The target is ribose-phosphate pyrophosphokinase from Candidatus Methanofastidiosa.

Target sequence: MEDFTFHSIFQSLKEIKISFDFDIVVGIARGGIIPSSILSFIYEKELFLIWLNLYGEGMPPKRIQEKPKLMRPFKGDFSGKKILLVDDLSKTGETIEFAKRILKEKGASEIKSLVLVGKGDYSLAEFKGCVKFPWKF

Starting minibinder sequence: SESEEAKLILKAFRRLRKIKNQDDEDQKEIIKVLVEAMREDDRSALKKLLAAARERGDEGLAKILEEGIEEFEKD

Predicted structure:
């Protein structure tokens, strides 16, 4: 189902089996803000956000064929940490891979991804061309 | 039910408030995302979240929600 509500997302994230023994949750803002906060609550794990963008901010939004850009400083030492990296949608995996490189540079020992829709180590659904979240994306 | 969903969302929002290394601009952007996410699906739930925060005495969250709702309704 490509139309999600807060309740259905919460239930799906409670029911998904995550065998990966992670220490912290990192959400990719903005799309990952809500799902990562839910996972942080469910698993009682510390939460961080990494702010990435494939488009420039502002109006009107512009399609830019560029690599993801870090929009805010990402501070922290993640030496030896196992990280669950969370986003809402991953079509190409490009943003996920960029975030993984940053986290590895910060010392992360293992990183697995969870997305609501698309390609990740865990996902709720496949991307089928159209998806609607309760947040703007 | 709506009250149960509101309690779950409120608990998730509290995790967002505990993020280390956030400044005021990060917090404002997070609130903007939360307010936008509630717009189409359950705007009444956002107001219920505000009421629940007030009832529990969570003045920090209540202020954040009030400001987000006000900015949204100006547009």
């Amino acid at each position: 189902m490509e139309d999600f509500t807060f309740h259905s997302i919460f239930q799906s994230l409670k029911e998904i089996k995550i065998s990966f023994d992670f220490d912290i949750v990192v959400g990719i803002a903005r799309g990952g803000i809500i799902p990562s906060s839910i996972l942080s609550f469910i698993y009682e794990k510390e939460l961080f956000l990494i702010w990435l963008n494939l488009y420039g901010e502002g109006m009107p939004p512009k399609r830019i064929q560029e690599k993801p850009k870090l929009m805010r400083p990402f501070k922290g030492d993640f030496s030896g940490k196992k990280i669950l990296l969370v986003d809402d949608l991953s079509k190409t995996g490009e943003t996920i891979e960029f975030a993984k490189r940053i986290l590895k540079e910060k010392g992360a020992s293992e990183i697995k991804s969870l997305v609501l829709v698309g390609k990740g180590d865990y996902s709720l659904a496949e991307f089928k061309g159209c998806v609607k979240f309760p947040w703007k994306f | 039910s709506e009250s149960e969903e509101a309690k779950l969302i409120l608990k998730a929002f509290r995790r967002l408030r505990k993020i280390k290394n956030q400044d005021d601009e990060d917090q404002k952007e997070i609130i903007k995302v939360l307010v936008e996410a509630m717009r189409e699906d359950d705007r009444s739930a956002l107001k219920k979240l505000l009421a629940a925060a007030r009832e529990r005495g969570d003045e920090g969250l209540a202020k954040i929600l009030e400001e987000g709702i006000e900015e949204f309704e100006k547009d």

Nothing here was measured: every structure and every effect on binding is a computed prediction.

Trial 1 makes K20A in the starting design, the initial parent, and the variant is predicted to bind far more loosely. K20 sits in a binder loop and forms a salt bridge with target E46. Alanine cannot supply that charge, and no reliable complex emerges, suggesting that the pairing helps anchor the loop.

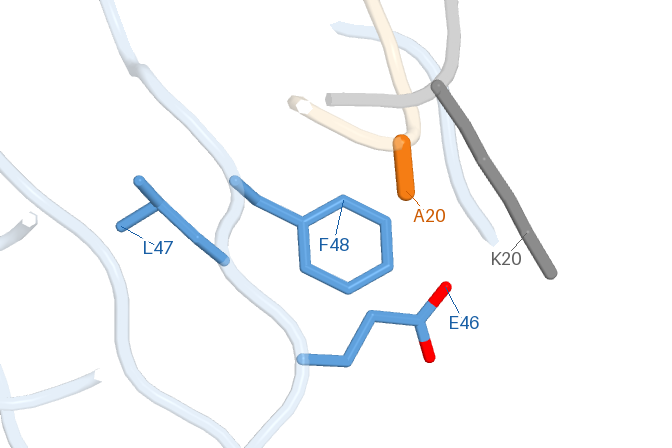
K20A near target E46, L47 and F48, with the old side chain in gray, the new one in orange and target residues in blue. Throughout, dashed lines are the polar contacts of just the one model drawn; only those that persist from model to model count as bonds in the text.

With E5F in trial 2, predicted binding comes out much weaker than for the parent. E5, in the binder's first helix, rests against target H7. Phenylalanine leaves the pose uncertain, perhaps because a bulky ring is a poor substitute for a flexible, polar side chain there.

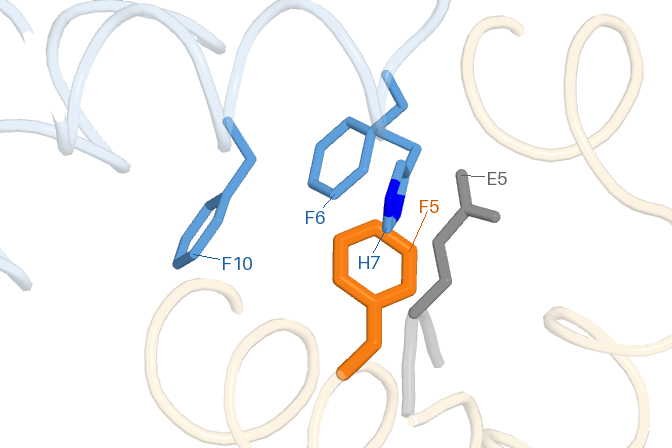
E5F beside target F6, H7 and F10.

For E40N in trial 3, the predicted change in binding is negligible. The glutamate, in the third helix, has no lasting partner on the target. Asparagine reaches target F137, while binder R15 loses touch with target E44. The parent is kept.

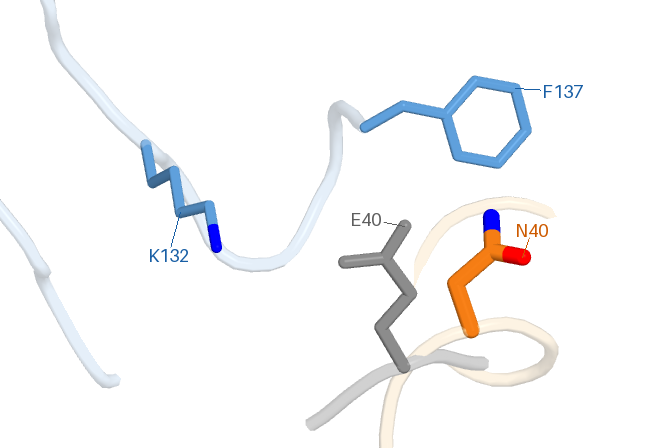
E40N with target K132 and F137.

When I19W is introduced in trial 4, predicted binding declines. In the binder's loop, I19 lies against L47 and L49 of a target strand. Tryptophan is also hydrophobic, but it gives no dependable pose, so its broad ring may be too large for this spot.

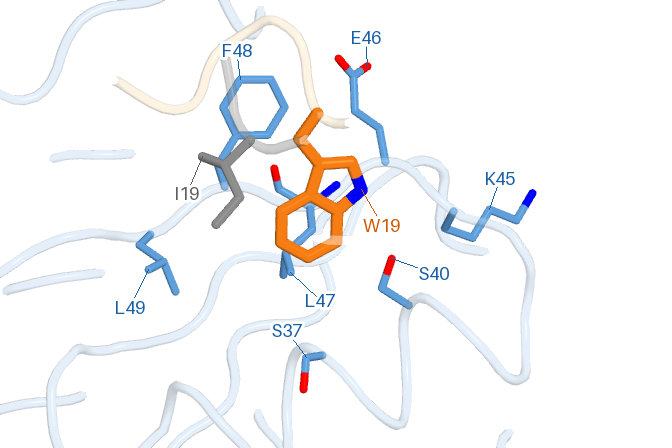
I19W, overlaid on the parent's pose, near target L47, F48 and L49.

As far as predicted binding goes, E71K in trial 5 is neutral. Neither side chain at this fourth-helix position engages the target. The contact between binder R15 and target E44 again disappears at no evident cost, and the parent stays.

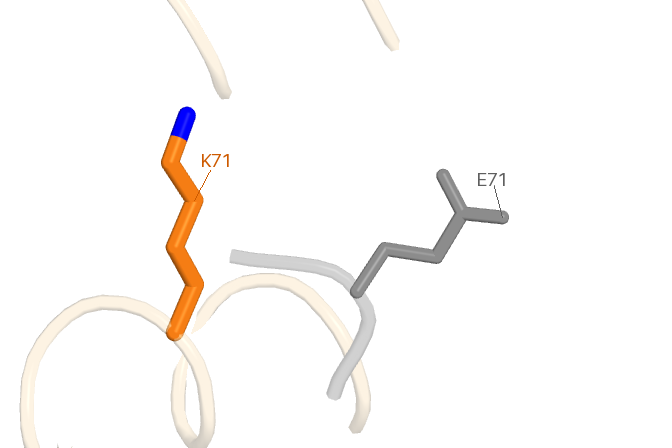
E71K, with the old binder overlaid on the new pose and no target residue close enough to draw.

In trial 6, L8D/L34A is predicted to help binding greatly. In the first helix, L8 leaned on target F10. Aspartate keeps that contact, adds target F6 and hydrogen bonds to target H7, whose ring can partner a carboxylate. In the second helix, L34 pressed against target I34, whereas alanine only grazes target I34 and F137.

Elsewhere, binder E5 and A12 gain packing with target F6, and binder K11 with target F10. Binder E5 stops packing against target H7, binder R15 leaves target E44, and the salt bridge from binder D26 to target R72 is lost. The new hydrogen bond and a smaller side chain at 34 may let the helices settle differently, but neither mutation can be credited alone. Both are carried forward in the new parent.

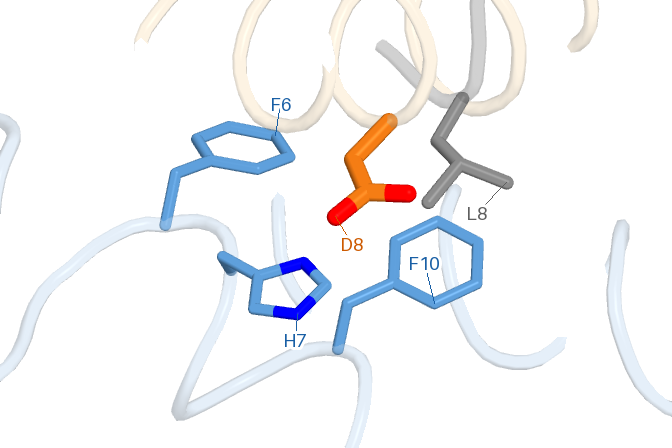
L8D among target F6, H7 and F10.

Trial 7 tests E5R/M38V, which is expected to bind more loosely than the parent. Binder E5 now lies against target F6 and hydrogen bonds to the backbone of F6 and H7, whereas arginine merely leans on H7. M38, in the loop after the second helix, brushes target F6, I34, P134 and W135, and the shorter valine holds none of them. Binder V33 and A37 also lose their hold on target F137 and K136, respectively. New polar contacts with target R30, W51 and R72 apparently do not compensate.

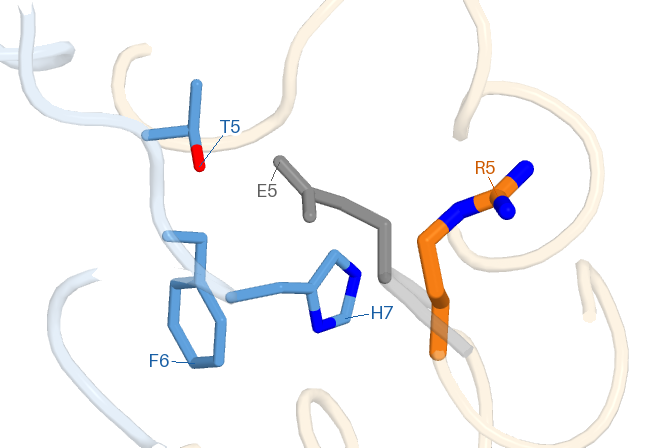
E5R near target T5, F6 and H7.

With I19Y/R39W in trial 8, modelled binding comes out far weaker. Binder I19 covers target L47, F48 and L49. R39, in a binder loop, lies along target K132, P134, W135 and K136 and hydrogen bonds to the backbone of F133 and P134. Tryptophan would remove the like-charge pairing with K132, yet no credible pose results. Either ring could be responsible.

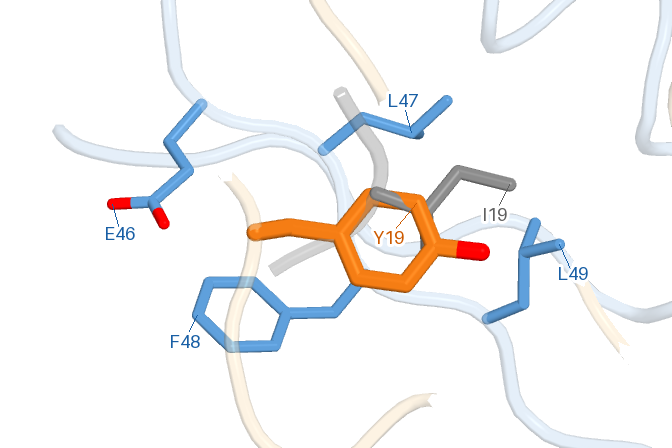
I19Y against target E46, L47, F48 and L49.

For E5N/L16A in trial 9, the prediction is a large decrease in binding. Asparagine loses the hydrogen bonds of E5 and only skims target H7. L16, in the first helix, packs against target I33 and S37, while alanine keeps just a faint touch on S37. Both mutations shorten a contacting side chain, so their effects cannot be separated, and gains at target R30, W51 and R72 do not rescue the pair.

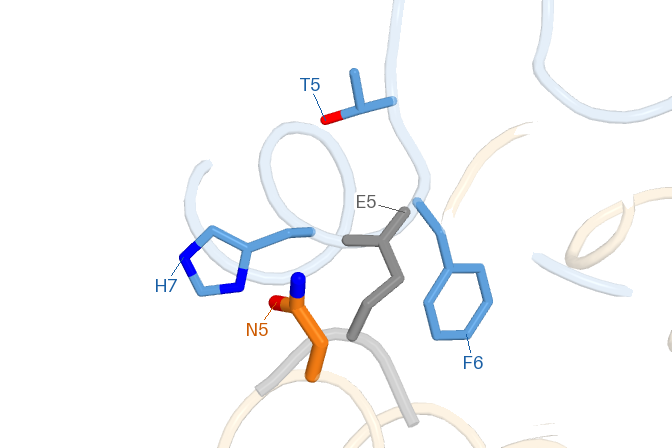
E5N near target T5, F6 and H7.

When K18E enters the parent in trial 10, predicted binding falls. K18, at the end of the first helix, only grazes target L47, and glutamate makes no lasting contact. The salt bridge from binder K20 to target E46 also goes. Added negative charge may unsettle that pairing, which would agree with K20A.

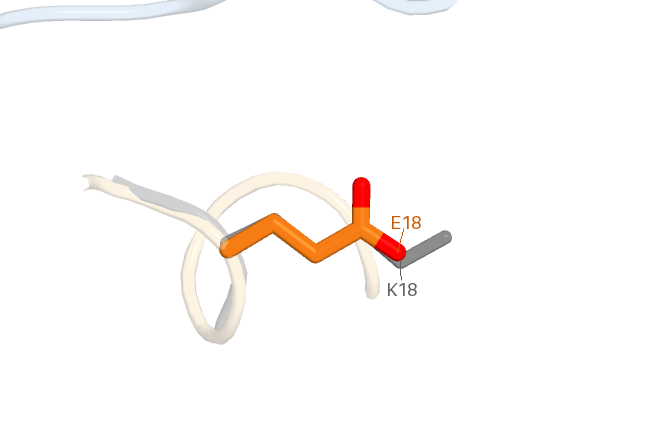
K18E, with no target residue close enough to draw.

For predicted binding, D42E in trial 11 is beneficial. The aspartate, in the third helix, scarcely reaches target P134. Glutamate packs against it and hydrogen bonds to the backbone of target F6, probably because the extra methylene carries the same charge farther. Binder E5 and A34 also pack against target H7 and I34, respectively, and binder D41 gains a salt bridge with target K132. This variant becomes the parent.

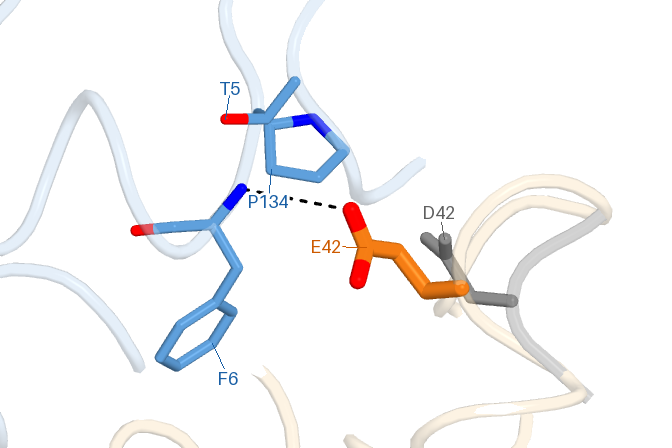
D42E with target T5, F6 and P134.

The L16Y mutation in trial 12 is predicted to hurt binding badly. Leucine fits against I33 and S37 on a target helix, but with tyrosine the binder finds no convincing placement. The site may lack room for a rigid ring tipped with a hydroxyl.

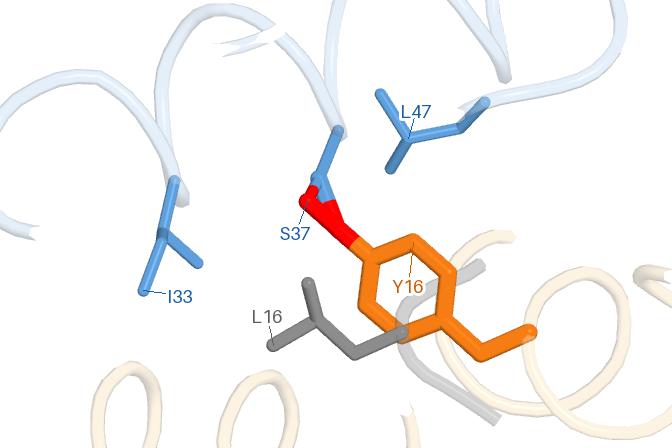
L16Y near target I33, S37 and L47.

In trial 13, I19K/E42D is expected to bind much more loosely, and no trustworthy pose is found. Lysine puts a charge where isoleucine covered target L47, F48 and L49, and aspartate shortens the side chain that reached target F6 and P134. The previous parent kept its pose with D42, which points to lysine as the main disruption.

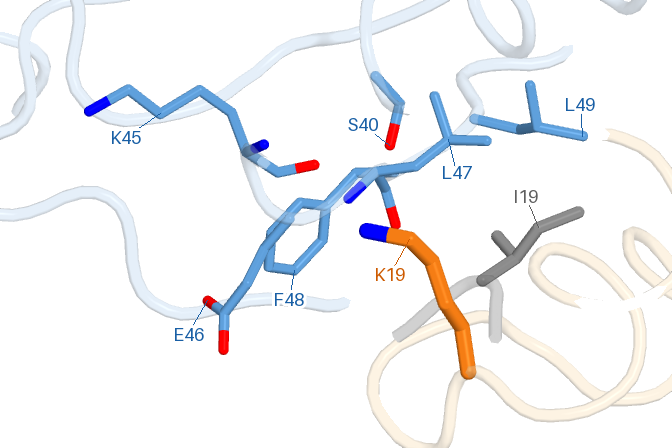
I19K, overlaid on the parent's pose, near target L47, F48 and L49.

With M38N in trial 14, computed binding comes out far weaker. In this parent, methionine packs against target F6 and P134, while asparagine only brushes P134. Neighboring contacts go too: binder A34 with target I34, binder R39 with target W135, and the hydrogen bond from binder E5 to the backbone of target H7. Together with the earlier valine variant, this suggests that the site needs a long, nonpolar side chain.

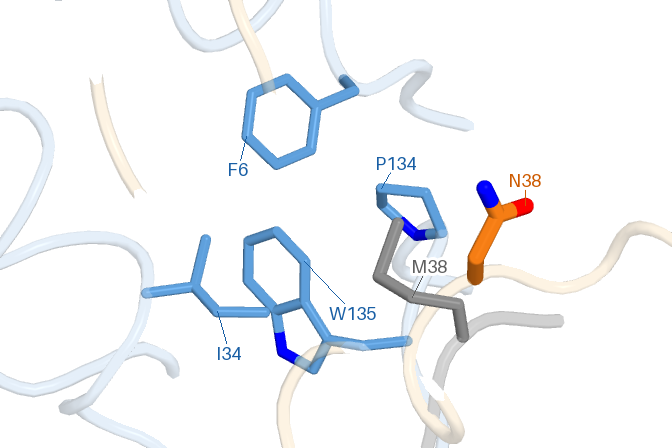
M38N among target F6, I34, P134 and W135.

For R15K in trial 15, essentially no change in binding is predicted. R15, in the first helix, lies across target S37, S40 and F41 and hydrogen bonds to S40 and the backbone of K45. Lysine keeps the packing without those bonds, so the long stem seems to matter more than the guanidinium tip. The parent retains arginine.

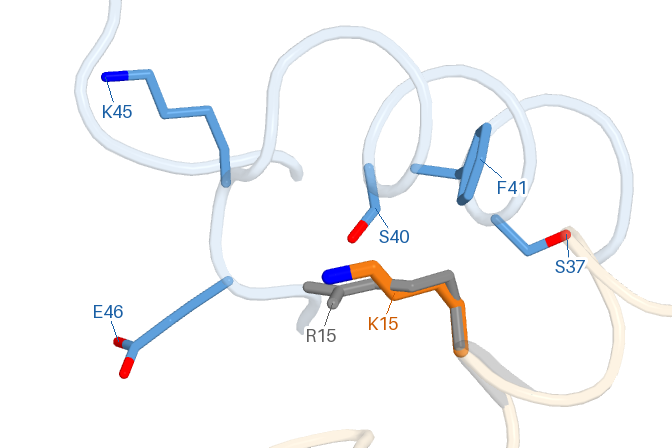
R15K beside target S37, S40, F41, K45 and E46.

When L16E is introduced in trial 16, predicted binding drops sharply. Leucine's packing on target I33 and S37 gives way to an unresolved pose, plausibly because a carboxylate is costly to bury there. Taken with the alanine and tyrosine variants, this implies that both size and hydrophobicity count.

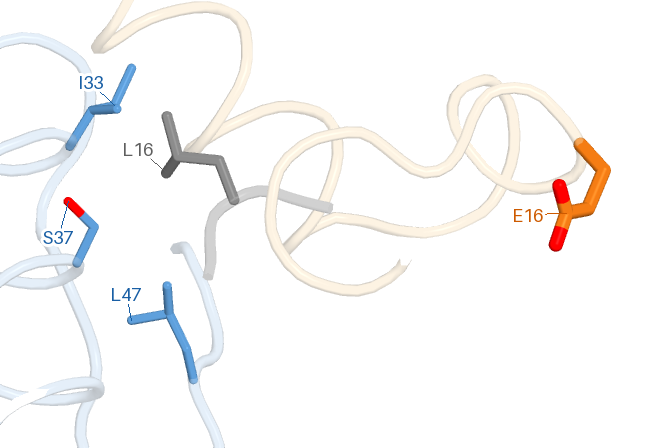
L16E, overlaid on the parent's pose, near target I33, S37 and L47.

As far as modelled binding goes, A37Y in trial 17 is strongly detrimental. A37, in the second helix, touches target F137 and shares a backbone hydrogen bond with target K136. Tyrosine keeps these, adds packing with target R30, W135 and K136, and hydrogen bonds to R30 and the backbone of F137. However, binder I19, N21 and I30 lose contacts with target F48, L49 and I33, respectively. The ring may gain its local contacts by levering the binder away from more important ones.

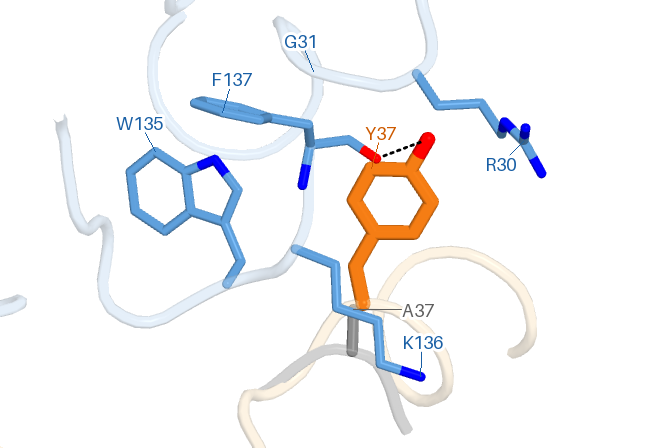
A37Y with target R30, W135, K136 and F137.

The E29D mutation in trial 18 is predicted to be neutral for binding. In this parent, E29 in the second helix hardly reaches target R72, and aspartate falls short altogether. Binder I30 loses target L49 and binder D41 loses its salt bridge with target K132, without apparent penalty. The parent is unchanged.

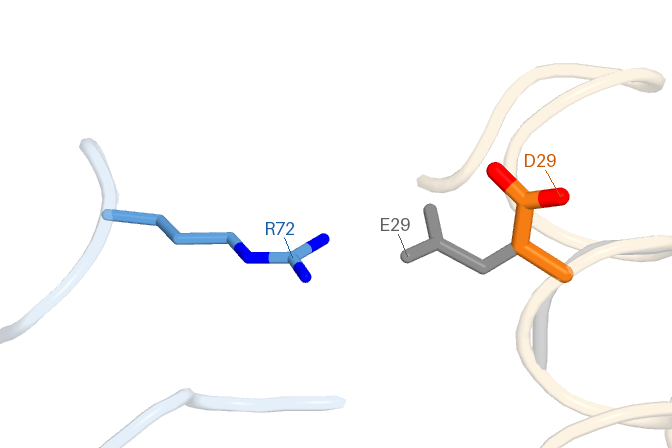
E29D near target R72.

Trial 19 makes E70K, and the variant is predicted to bind more tightly. Neither glutamate nor lysine at this fourth-helix position has a stable contact with the target, so the contacts do not explain the gain. The mutation is kept.

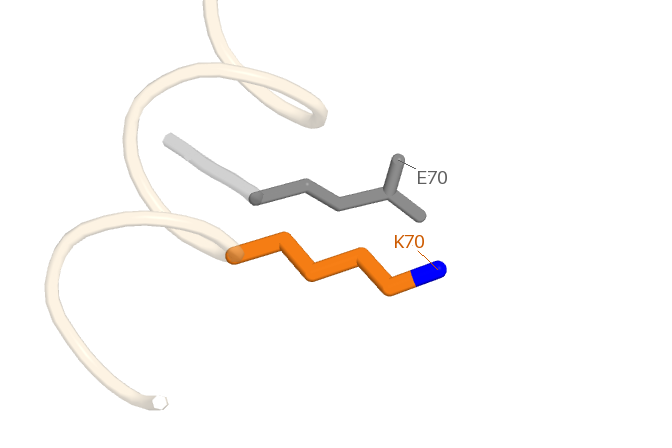
E70K, with no target residue close enough to draw.

The best design overall carries L8D/L34A/D42E/E70K. It has a confidently modelled interface and is predicted to bind far better than the starting design.

Final sequence: SESEEAKDILKAFRRLRKIKNQDDEDQKEIIKVAVEAMREDERSALKKLLAAARERGDEGLAKILEEGIKEFEKD

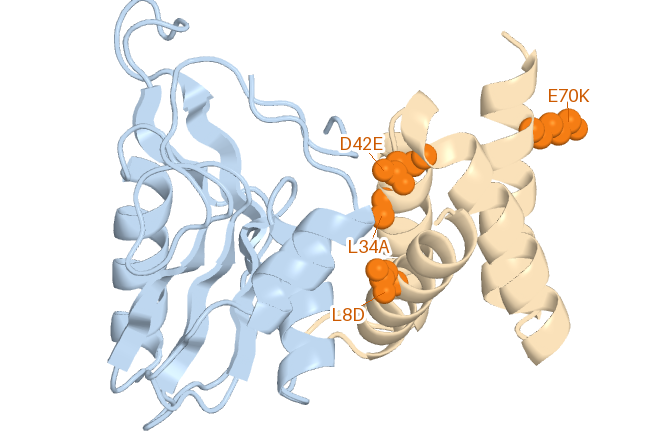
The final complex, with the target in pale blue, the binder in pale orange and side chains that differ from the start as orange spheres.

Against this target, the predictions favor medium-sized aliphatic side chains at the center of the interface: binder L16 on target I33 and S37, and binder I19 on the strand from L47 to L49. Beside them, binder K20 supplies a positive charge for target E46, and either arginine or lysine at binder position 15 covers target F41.

Around target F6 and H7, they favor acidic side chains able to hydrogen bond, namely binder E5, D8 and E42, with the long, nonpolar M38 against F6. Alanine suits binder position 37 and, at least alongside D8, position 34. Binder R39 lines the target loop from K132 to K136, though it was never changed alone. Lysine is preferred at binder position 70 for reasons that remain unclear.

The predictions disfavor aromatic rings at binder positions 5, 16, 19 and 37, charges at 16 and 19, an acid at 18, and shorter side chains at 20 and 38. Extra local contacts appear to be a poor trade when they loosen the binder's grip on the target's central helix and strand.